# Designing a nanobody against ribosomal protein bS18

The target was the bacterial small ribosomal subunit protein bS18.

Target sequence: MTKSCYFCQQKISEIDYQNTELLRQFISGQAKIISPKRTGTCAKHQRKIANAIKRARVMGLLPFTTR

Starting nanobody, numbered sequentially along the chain: QVQLQESGGGLVQAGGSLRLSCAASGNISDDYGMGWYRQAPGKERELVASIYREIMTSYADSVKGRFTISRDNAKNTVYLQMNSLKPEDTAVYYCAARYVSDDDGGDDLGDDPDYWGQGTQVTVSS

Predicted structure:
């Protein structure tokens, strides 16, 4: 049984760093970016979601990792 | 501790629909993968559908397009909407949950979930 990339399924090419509700699905309770093996995200979209999350953190929209 | 209770099973005609529910006790976190297994008489238990968070879903090929898994975190409940049911879908359906850590690159449920429900019977007559 194989997971499919959510972004590929939804035909999403760009990931908005302001969409924090979506981005929170891809961070853990400790605010770490979740492994693509767990989420099923393809390599292309994993780079995009990671960049969106990092930008959102810098802009104060998402937390950095907790201790 | 997580305790899982299934409901919604029953007898239904082929082509019909059922919706299974799995209520989780206590406060189960977003770090749990959850899903549904089924076991028909004389067969091994098989994973039917899994969900991680609210949007990361997987399905067995035999149920793709007919079954939909969803999760309502406010109610600590996972659902399996089963449409276009076939006699081959007859089985005991089990809810399962597995804790997955941040460092775990593994599957959401695997072969050894941490928690199992007691099962609910689904019978599809022709």
């Amino acid at each position: 049984m194989t997971k499919s990339c959510y972004f590929c399924q939804q035909k999403i090419s760009e990931i908005d760093y302001q969409n924090t509700e979506l981005l929170r699905q891809f961070i853990s309770g400790q605010a770490k970016i979740i492994s693509p093996k767990r989420t099923g995200t393809c390599a292309k979209h994993q780079r995009k979601i990671a960049n969106a999350i990092k930008r959102a953190r810098v802009m104060g929209l998402l937390p950095f990792t907790t201790r | 501790q997580v305790q899982l209770q299934e409901s919604g099973g029953g007898l239904v005609q082929a082509g019909g629909s059922l919706r299974l529910s799995c209520a989780a006790s206590g406060n189960i976190s977003d770090d749990y993968g959850m899903g549904w297994y089924r076991q028909a008489p004389g067969k091994e238990r098989e994973l039917v559908a899994s969900i991680y968070r609210e949007i990361m879903t997987s399905y067995a090929d035999s149920v793709k397009g007919r079954f939909t898994i969803s999760r309502d975190n406010a109610k600590n409940t996972v659902y399996l909407q089963m449409n276009s049911l076939k006699p081959e879908d007859t089985a005991v359906y089990y809810c399962a949950a597995r804790y997955v850590s941040d460092d775990d690159g593994g599957d959401d449920l695997g072969d050894d979930p941490d928690y199992w429900g007691q099962g609910t019977q689904v019978t599809v007559s022709s």

All structures and binding outcomes described here were computed, and none was measured.

## CDR2 around target Gln25

The first candidate carried I55W, replacing a CDR2 isoleucine that packed against target Tyr6, Gln25 and Phe26. It ranked far worse than the starting design, the initial reference. No reliable binding mode emerged, probably because tryptophan was too bulky for this site.

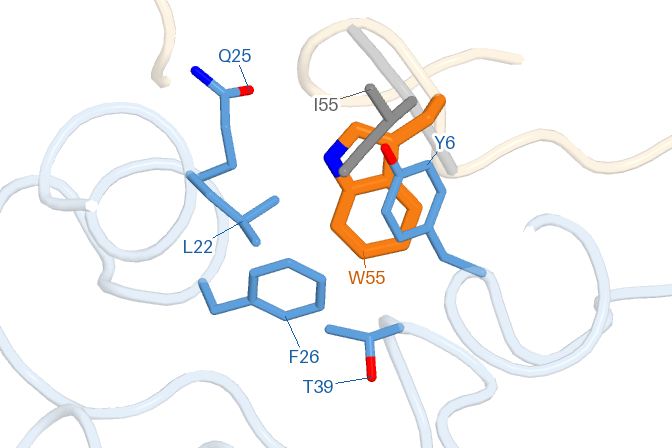
I55W beside target Tyr6, Gln25 and Phe26, with the old side chain gray, the new one orange and target residues blue. In every panel, a dashed line is a polar contact in that particular model; some don't hold up in repeat predictions, and the text doesn't count them.

Next came R53Q/G106Q. Binder Arg53 had hydrogen-bonded to the backbone of target Arg24 and Ile27, while Gly106 in CDR3 only grazed target Lys37 and Arg38. Predicted binding was far weaker, and the complex was uncertain. Glutamine may have lacked arginine's reach to the backbone, though either substitution could have been responsible.

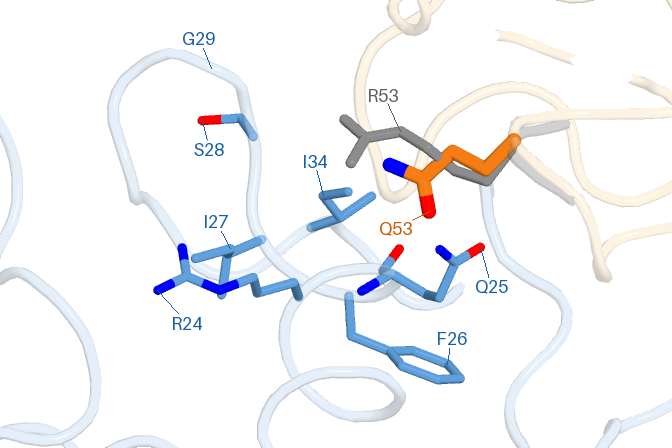
R53Q, laid onto the earlier design's pose, near target Arg24 and Ile27.

## CDR3, CDR1 and the target's basic side chains

D108G removed a CDR3 aspartate that formed a salt bridge with target Lys3. This candidate ranked worse and could not be placed with confidence. Losing the charge pair and loosening the loop were both plausible causes.

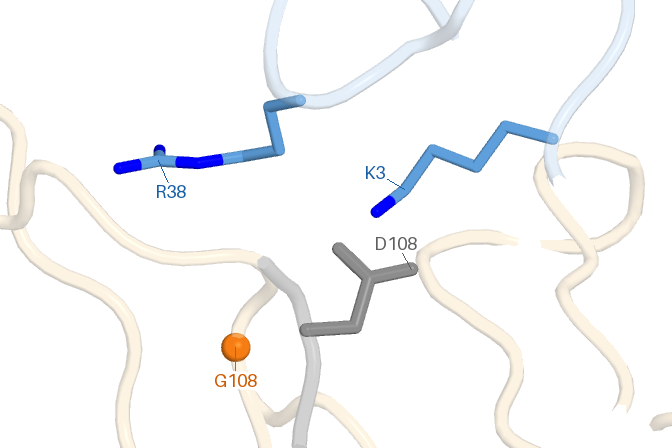
D108G with target Lys3 and Arg38.

In CDR1, D31S replaced an aspartate that just brushed target Gly29. Predicted binding was stronger, and this became the reference. Ser31 made no consistent contact itself. Elsewhere, binder Arg53 gained a hydrogen bond to the backbone of target Gln25, and the Gly106 backbone and Asp108 side chain engaged target Arg38, while binder Tyr52 lost its packing on target Ile34. The benefit was presumably indirect.

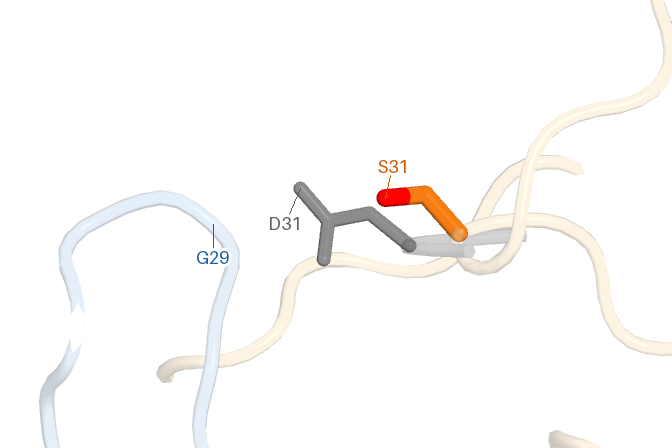
D31S near target Gly29.

V100I/G105D/G106S altered CDR3 around target Arg38, which Val100 packed against, Gly105 skimmed and Gly106 hydrogen-bonded through its backbone. The candidate ranked worse. Ile100 kept the packing, but Asp105 and Ser106 made only glancing contact, and binder Asp108 lost its salt bridges to target Lys3 and Arg38. The loop may have needed backbone shapes that glycine adopts most easily.

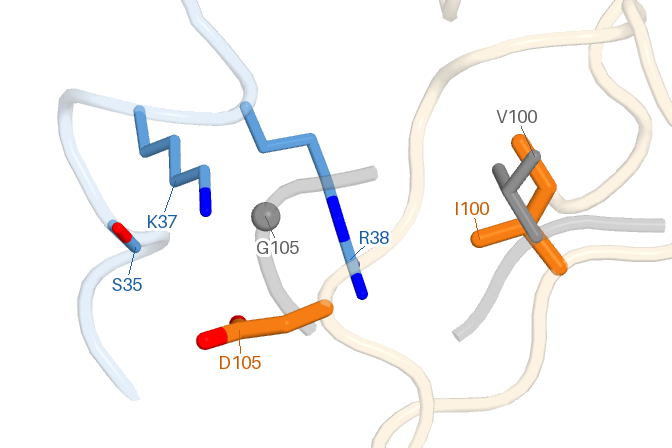
G105D and V100I near target Ser35, Lys37 and Arg38.

## The target's N-terminus and neighboring sites

E54I/S58D changed binder Glu54, which hydrogen-bonded to target Gln25 through both backbone and side chain, and Ser58, which lay against target Met1 and Lys3 and bonded to the Thr2 backbone. Predicted binding weakened. Ile54 kept the backbone bond and Asp58 added one to the target Lys3 backbone, but binder Met56 came away from target Gln25 and Phe26, and Val100 from target Arg38. The N-terminal gains apparently did not repay that lost packing.

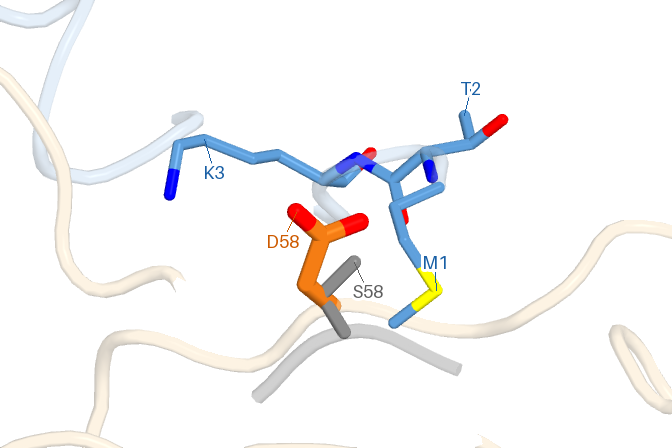
S58D beside target Met1, Thr2 and Lys3.

In T57D/D108Q, the binder's threonine had only skirted target Lys3, Ser4 and Gln9, whereas its aspartate had paired with target Lys3 and Arg38. The pair ranked far worse and gave no dependable complex. Neutralizing position 108 was a likely contributor, as with D108G, but T57D was not tested alone.

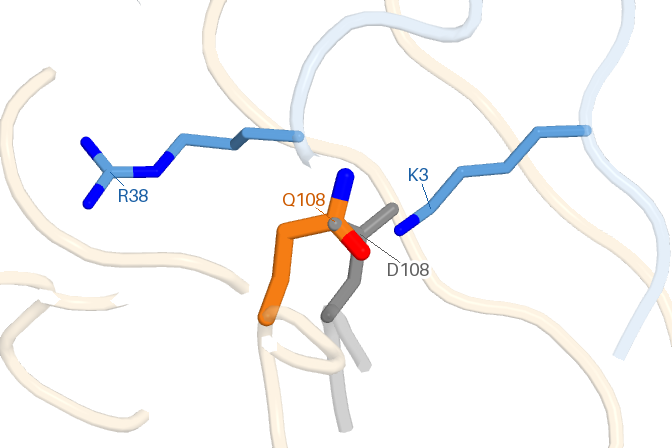
D108Q with target Lys3 and Arg38.

S101L replaced a CDR3 serine whose backbone hydrogen-bonded to target Arg38. Predicted binding was far weaker, with no trustworthy pose. The earlier contact did not explain this, since leucine has the same backbone groups; a branched, greasy side chain may have disturbed the loop.

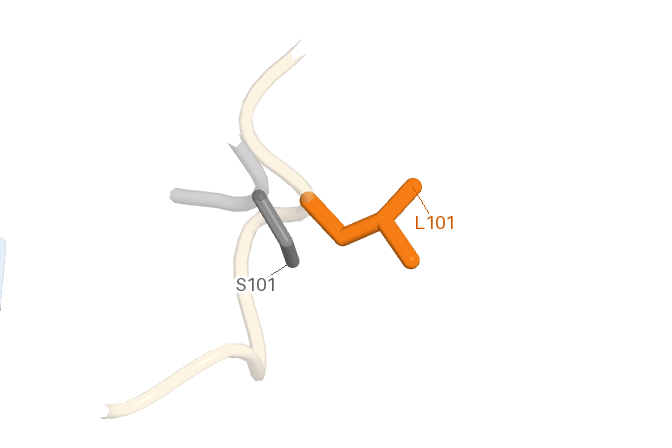
S101L, with no target residue close enough to be drawn.

E54D/I55V shortened both Glu54, the hydrogen-bonding partner of target Gln25, and Ile55, which rested on target Tyr6, Gln25 and Phe26. It ranked worse. Val55 kept those neighbors, but Asp54 lost the side-chain hydrogen bond, and binder Met56 and Val100 again lost packing. The shorter side chains may have let CDR2 settle differently.

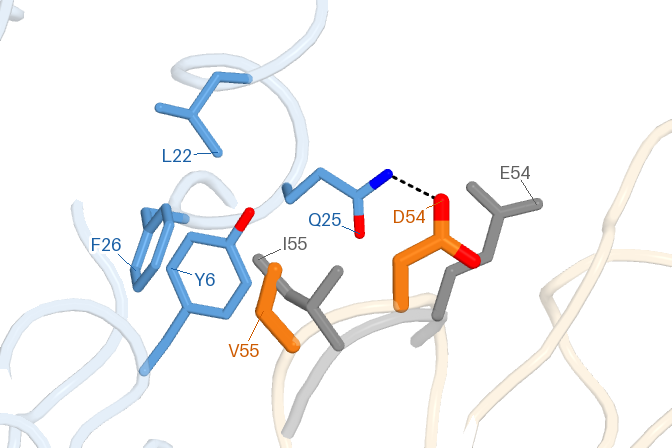
I55V and E54D near target Tyr6, Leu22, Gln25 and Phe26.

I55V/D104Y/D108W combined the same trimming of Ile55 with replacements of Asp104, whose backbone bonded to target Arg38, and the salt-bridging Asp108. The result was weaker predicted binding. Val55 and Tyr104 preserved the old contacts, but Trp108 merely packed on target Arg38, from which binder Tyr52 and Val100 withdrew. Aromatic rings seemed a poor exchange for acids here, although the valine may have shared the blame.

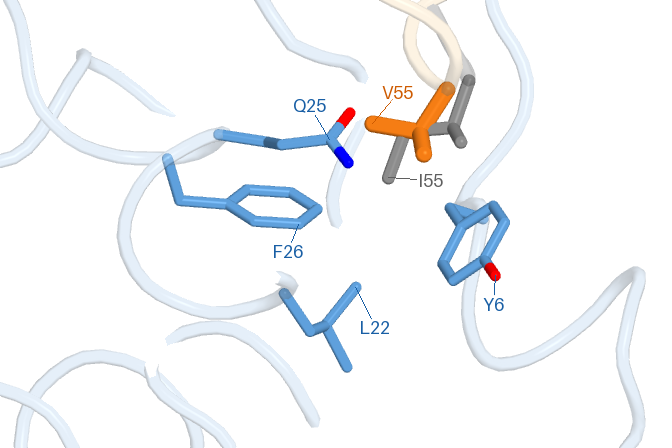
I55V among target Tyr6, Leu22, Gln25 and Phe26.

## The surface from target Gln25 to Thr39

M56F replaced the CDR2 methionine lying against target Gln25, Phe26 and Thr39. It ranked better and became the reference, now carrying D31S/M56F. Phe56 touched the same residues, so the gain probably came from fit: a rigid ring offers a broad nonpolar face and gives up less freedom on binding than methionine does.

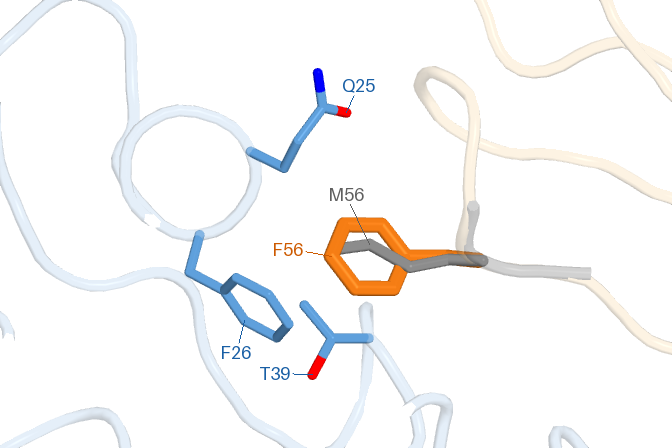
M56F against target Gln25, Phe26 and Thr39.

F56Y/G105S added a hydroxyl to that ring and a side chain to binder Gly105, which lightly touched target Arg38. Predicted binding became far weaker, and no convincing complex formed. Burying the hydroxyl without a partner could have been costly, but so could losing the glycine.

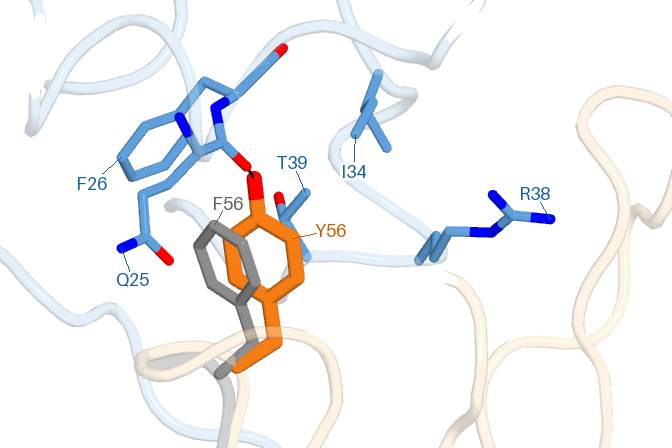
F56Y near target Gln25, Phe26, Ile34, Arg38 and Thr39.

E54K/D102E involved binder Glu54, now bonded to target Gln25 only through its backbone, and Asp102, which rested on target Ser28. The ranking was essentially unchanged, so the reference stayed. Lys54 kept the backbone bond and packed on Gln25, while Glu102 also reached the backbone of target Gly29. Unless the effects canceled, the charge at position 54 mattered little.

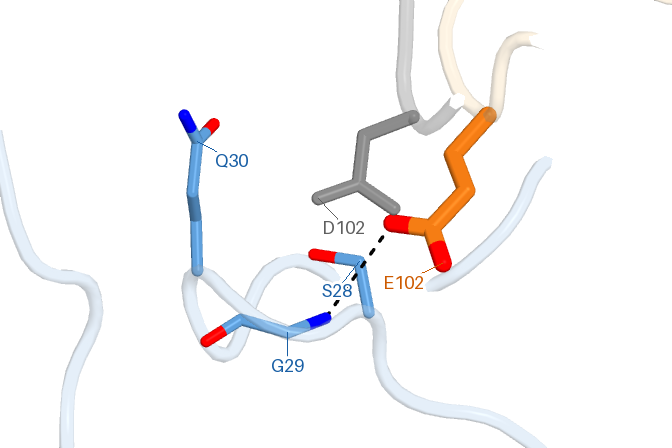
D102E beside target Ser28, Gly29 and Gln30.

## Around target Arg38

V100L/D107A changed binder Val100, which packed on target Arg38, and Asp107, which had no lasting target contact. Predicted binding strengthened, and both substitutions entered the reference. Leu100 kept the packing and added a backbone hydrogen bond to Arg38, which Ala107 grazed. Binder Tyr59 and Asp61 also bonded to target Thr2, but they had done so in lower-ranked candidates too. Leucine's reach or the removal of an unpaired charge may have helped.

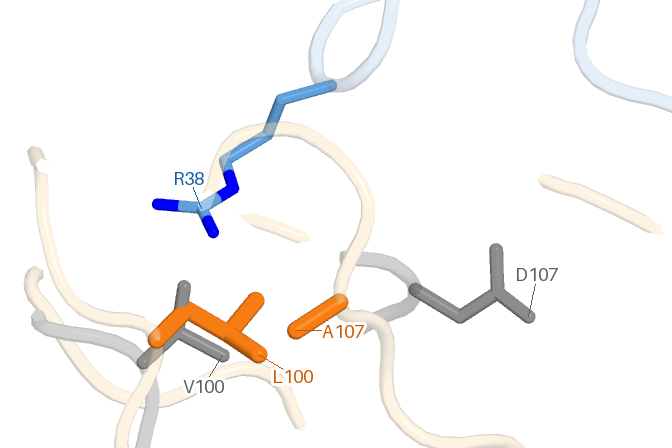
V100L and D107A around target Arg38.

Y52D put an acid in place of the CDR2 ring that packed on target Ile34 and Arg38 in this reference. The candidate ranked far worse. Asp52 did form a salt bridge with Arg38, but the Ile34 packing vanished and the Asp104 backbone let go of Arg38. Binder Arg53 lost its bond to target Arg24 and sat close to the like-charged Arg38. A new charge pair apparently could not replace the ring.

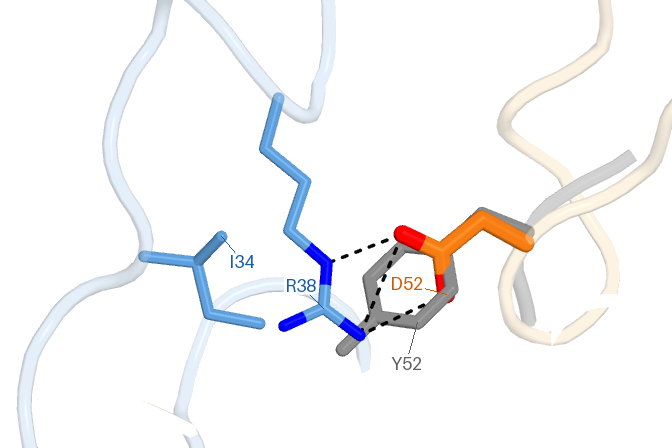
Y52D with target Ile34 and Arg38.

Y52F/T57P/S101K changed the same tyrosine, along with Thr57, at the fringe of target Thr2 to Ser4 and Gln9, and Ser101, whose backbone bonded to target Arg38. This candidate ranked better and became the reference. Phe52 kept the ring's packing, Pro57 remained peripheral, and Lys101 kept the backbone bond, so length alone was unlikely to explain the S101L result. Binder Asp104 gained a salt bridge with Arg38, while its backbone bond and that of Leu100 disappeared. Proline may have stiffened CDR2, but no substitution could be credited individually.

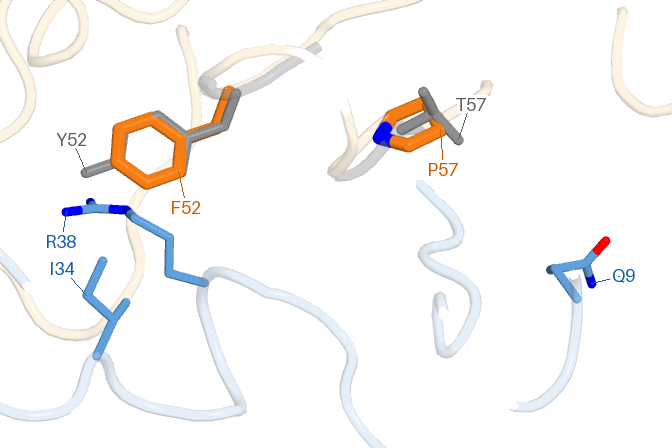
Y52F and T57P with target Gln9, Ile34 and Arg38.

## What bS18 wants from a binder

The best design carried D31S/Y52F/M56F/T57P/V100L/S101K/D107A. It ranked far better than the start and had a confidently predicted interface.

Final sequence: QVQLQESGGGLVQAGGSLRLSCAASGNISDSYGMGWYRQAPGKERELVASIFREIFPSYADSVKGRFTISRDNAKNTVYLQMNSLKPEDTAVYYCAARYLKDDDGGADLGDDPDYWGQGTQVTVSS

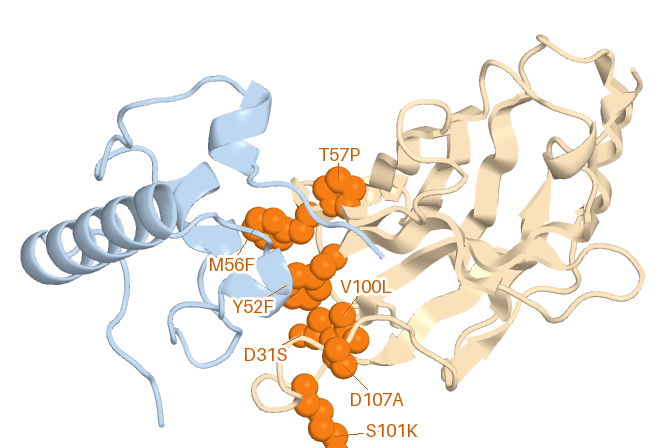
The final complex, with the target pale blue, the binder pale orange and side chains that differ from the start as orange spheres.

The predictions favored nonpolar CDR2 side chains of the right size: isoleucine at binder position 55 against target Tyr6 and Phe26, phenylalanine at 56 against target Gln25, Phe26 and Thr39, and an aromatic ring at 52 against target Ile34 and Arg38. Beside them, binder Arg53 bonded to the target backbone at Arg24, Gln25 and Ile27, while binder Ser58, Tyr59 and Asp61 held target Thr2.

In CDR3, the favored arrangement surrounded target Arg38 with leucine packing from position 100, backbone hydrogen bonds and an acid at 104, with Asp102 bonding to target Ser28. Every candidate that replaced binder Gly105, Gly106 or Asp108 ranked lower, though only Asp108 was changed alone, and it was not among the final design's main contacts.

The predictions argued against tryptophan at 55, aspartate at 52, leucine at 101 and, less certainly, glutamine at 53 or tyrosine at 56. Although bS18 is rich in positive charge, they favored preserving close packing over adding acids to the binder.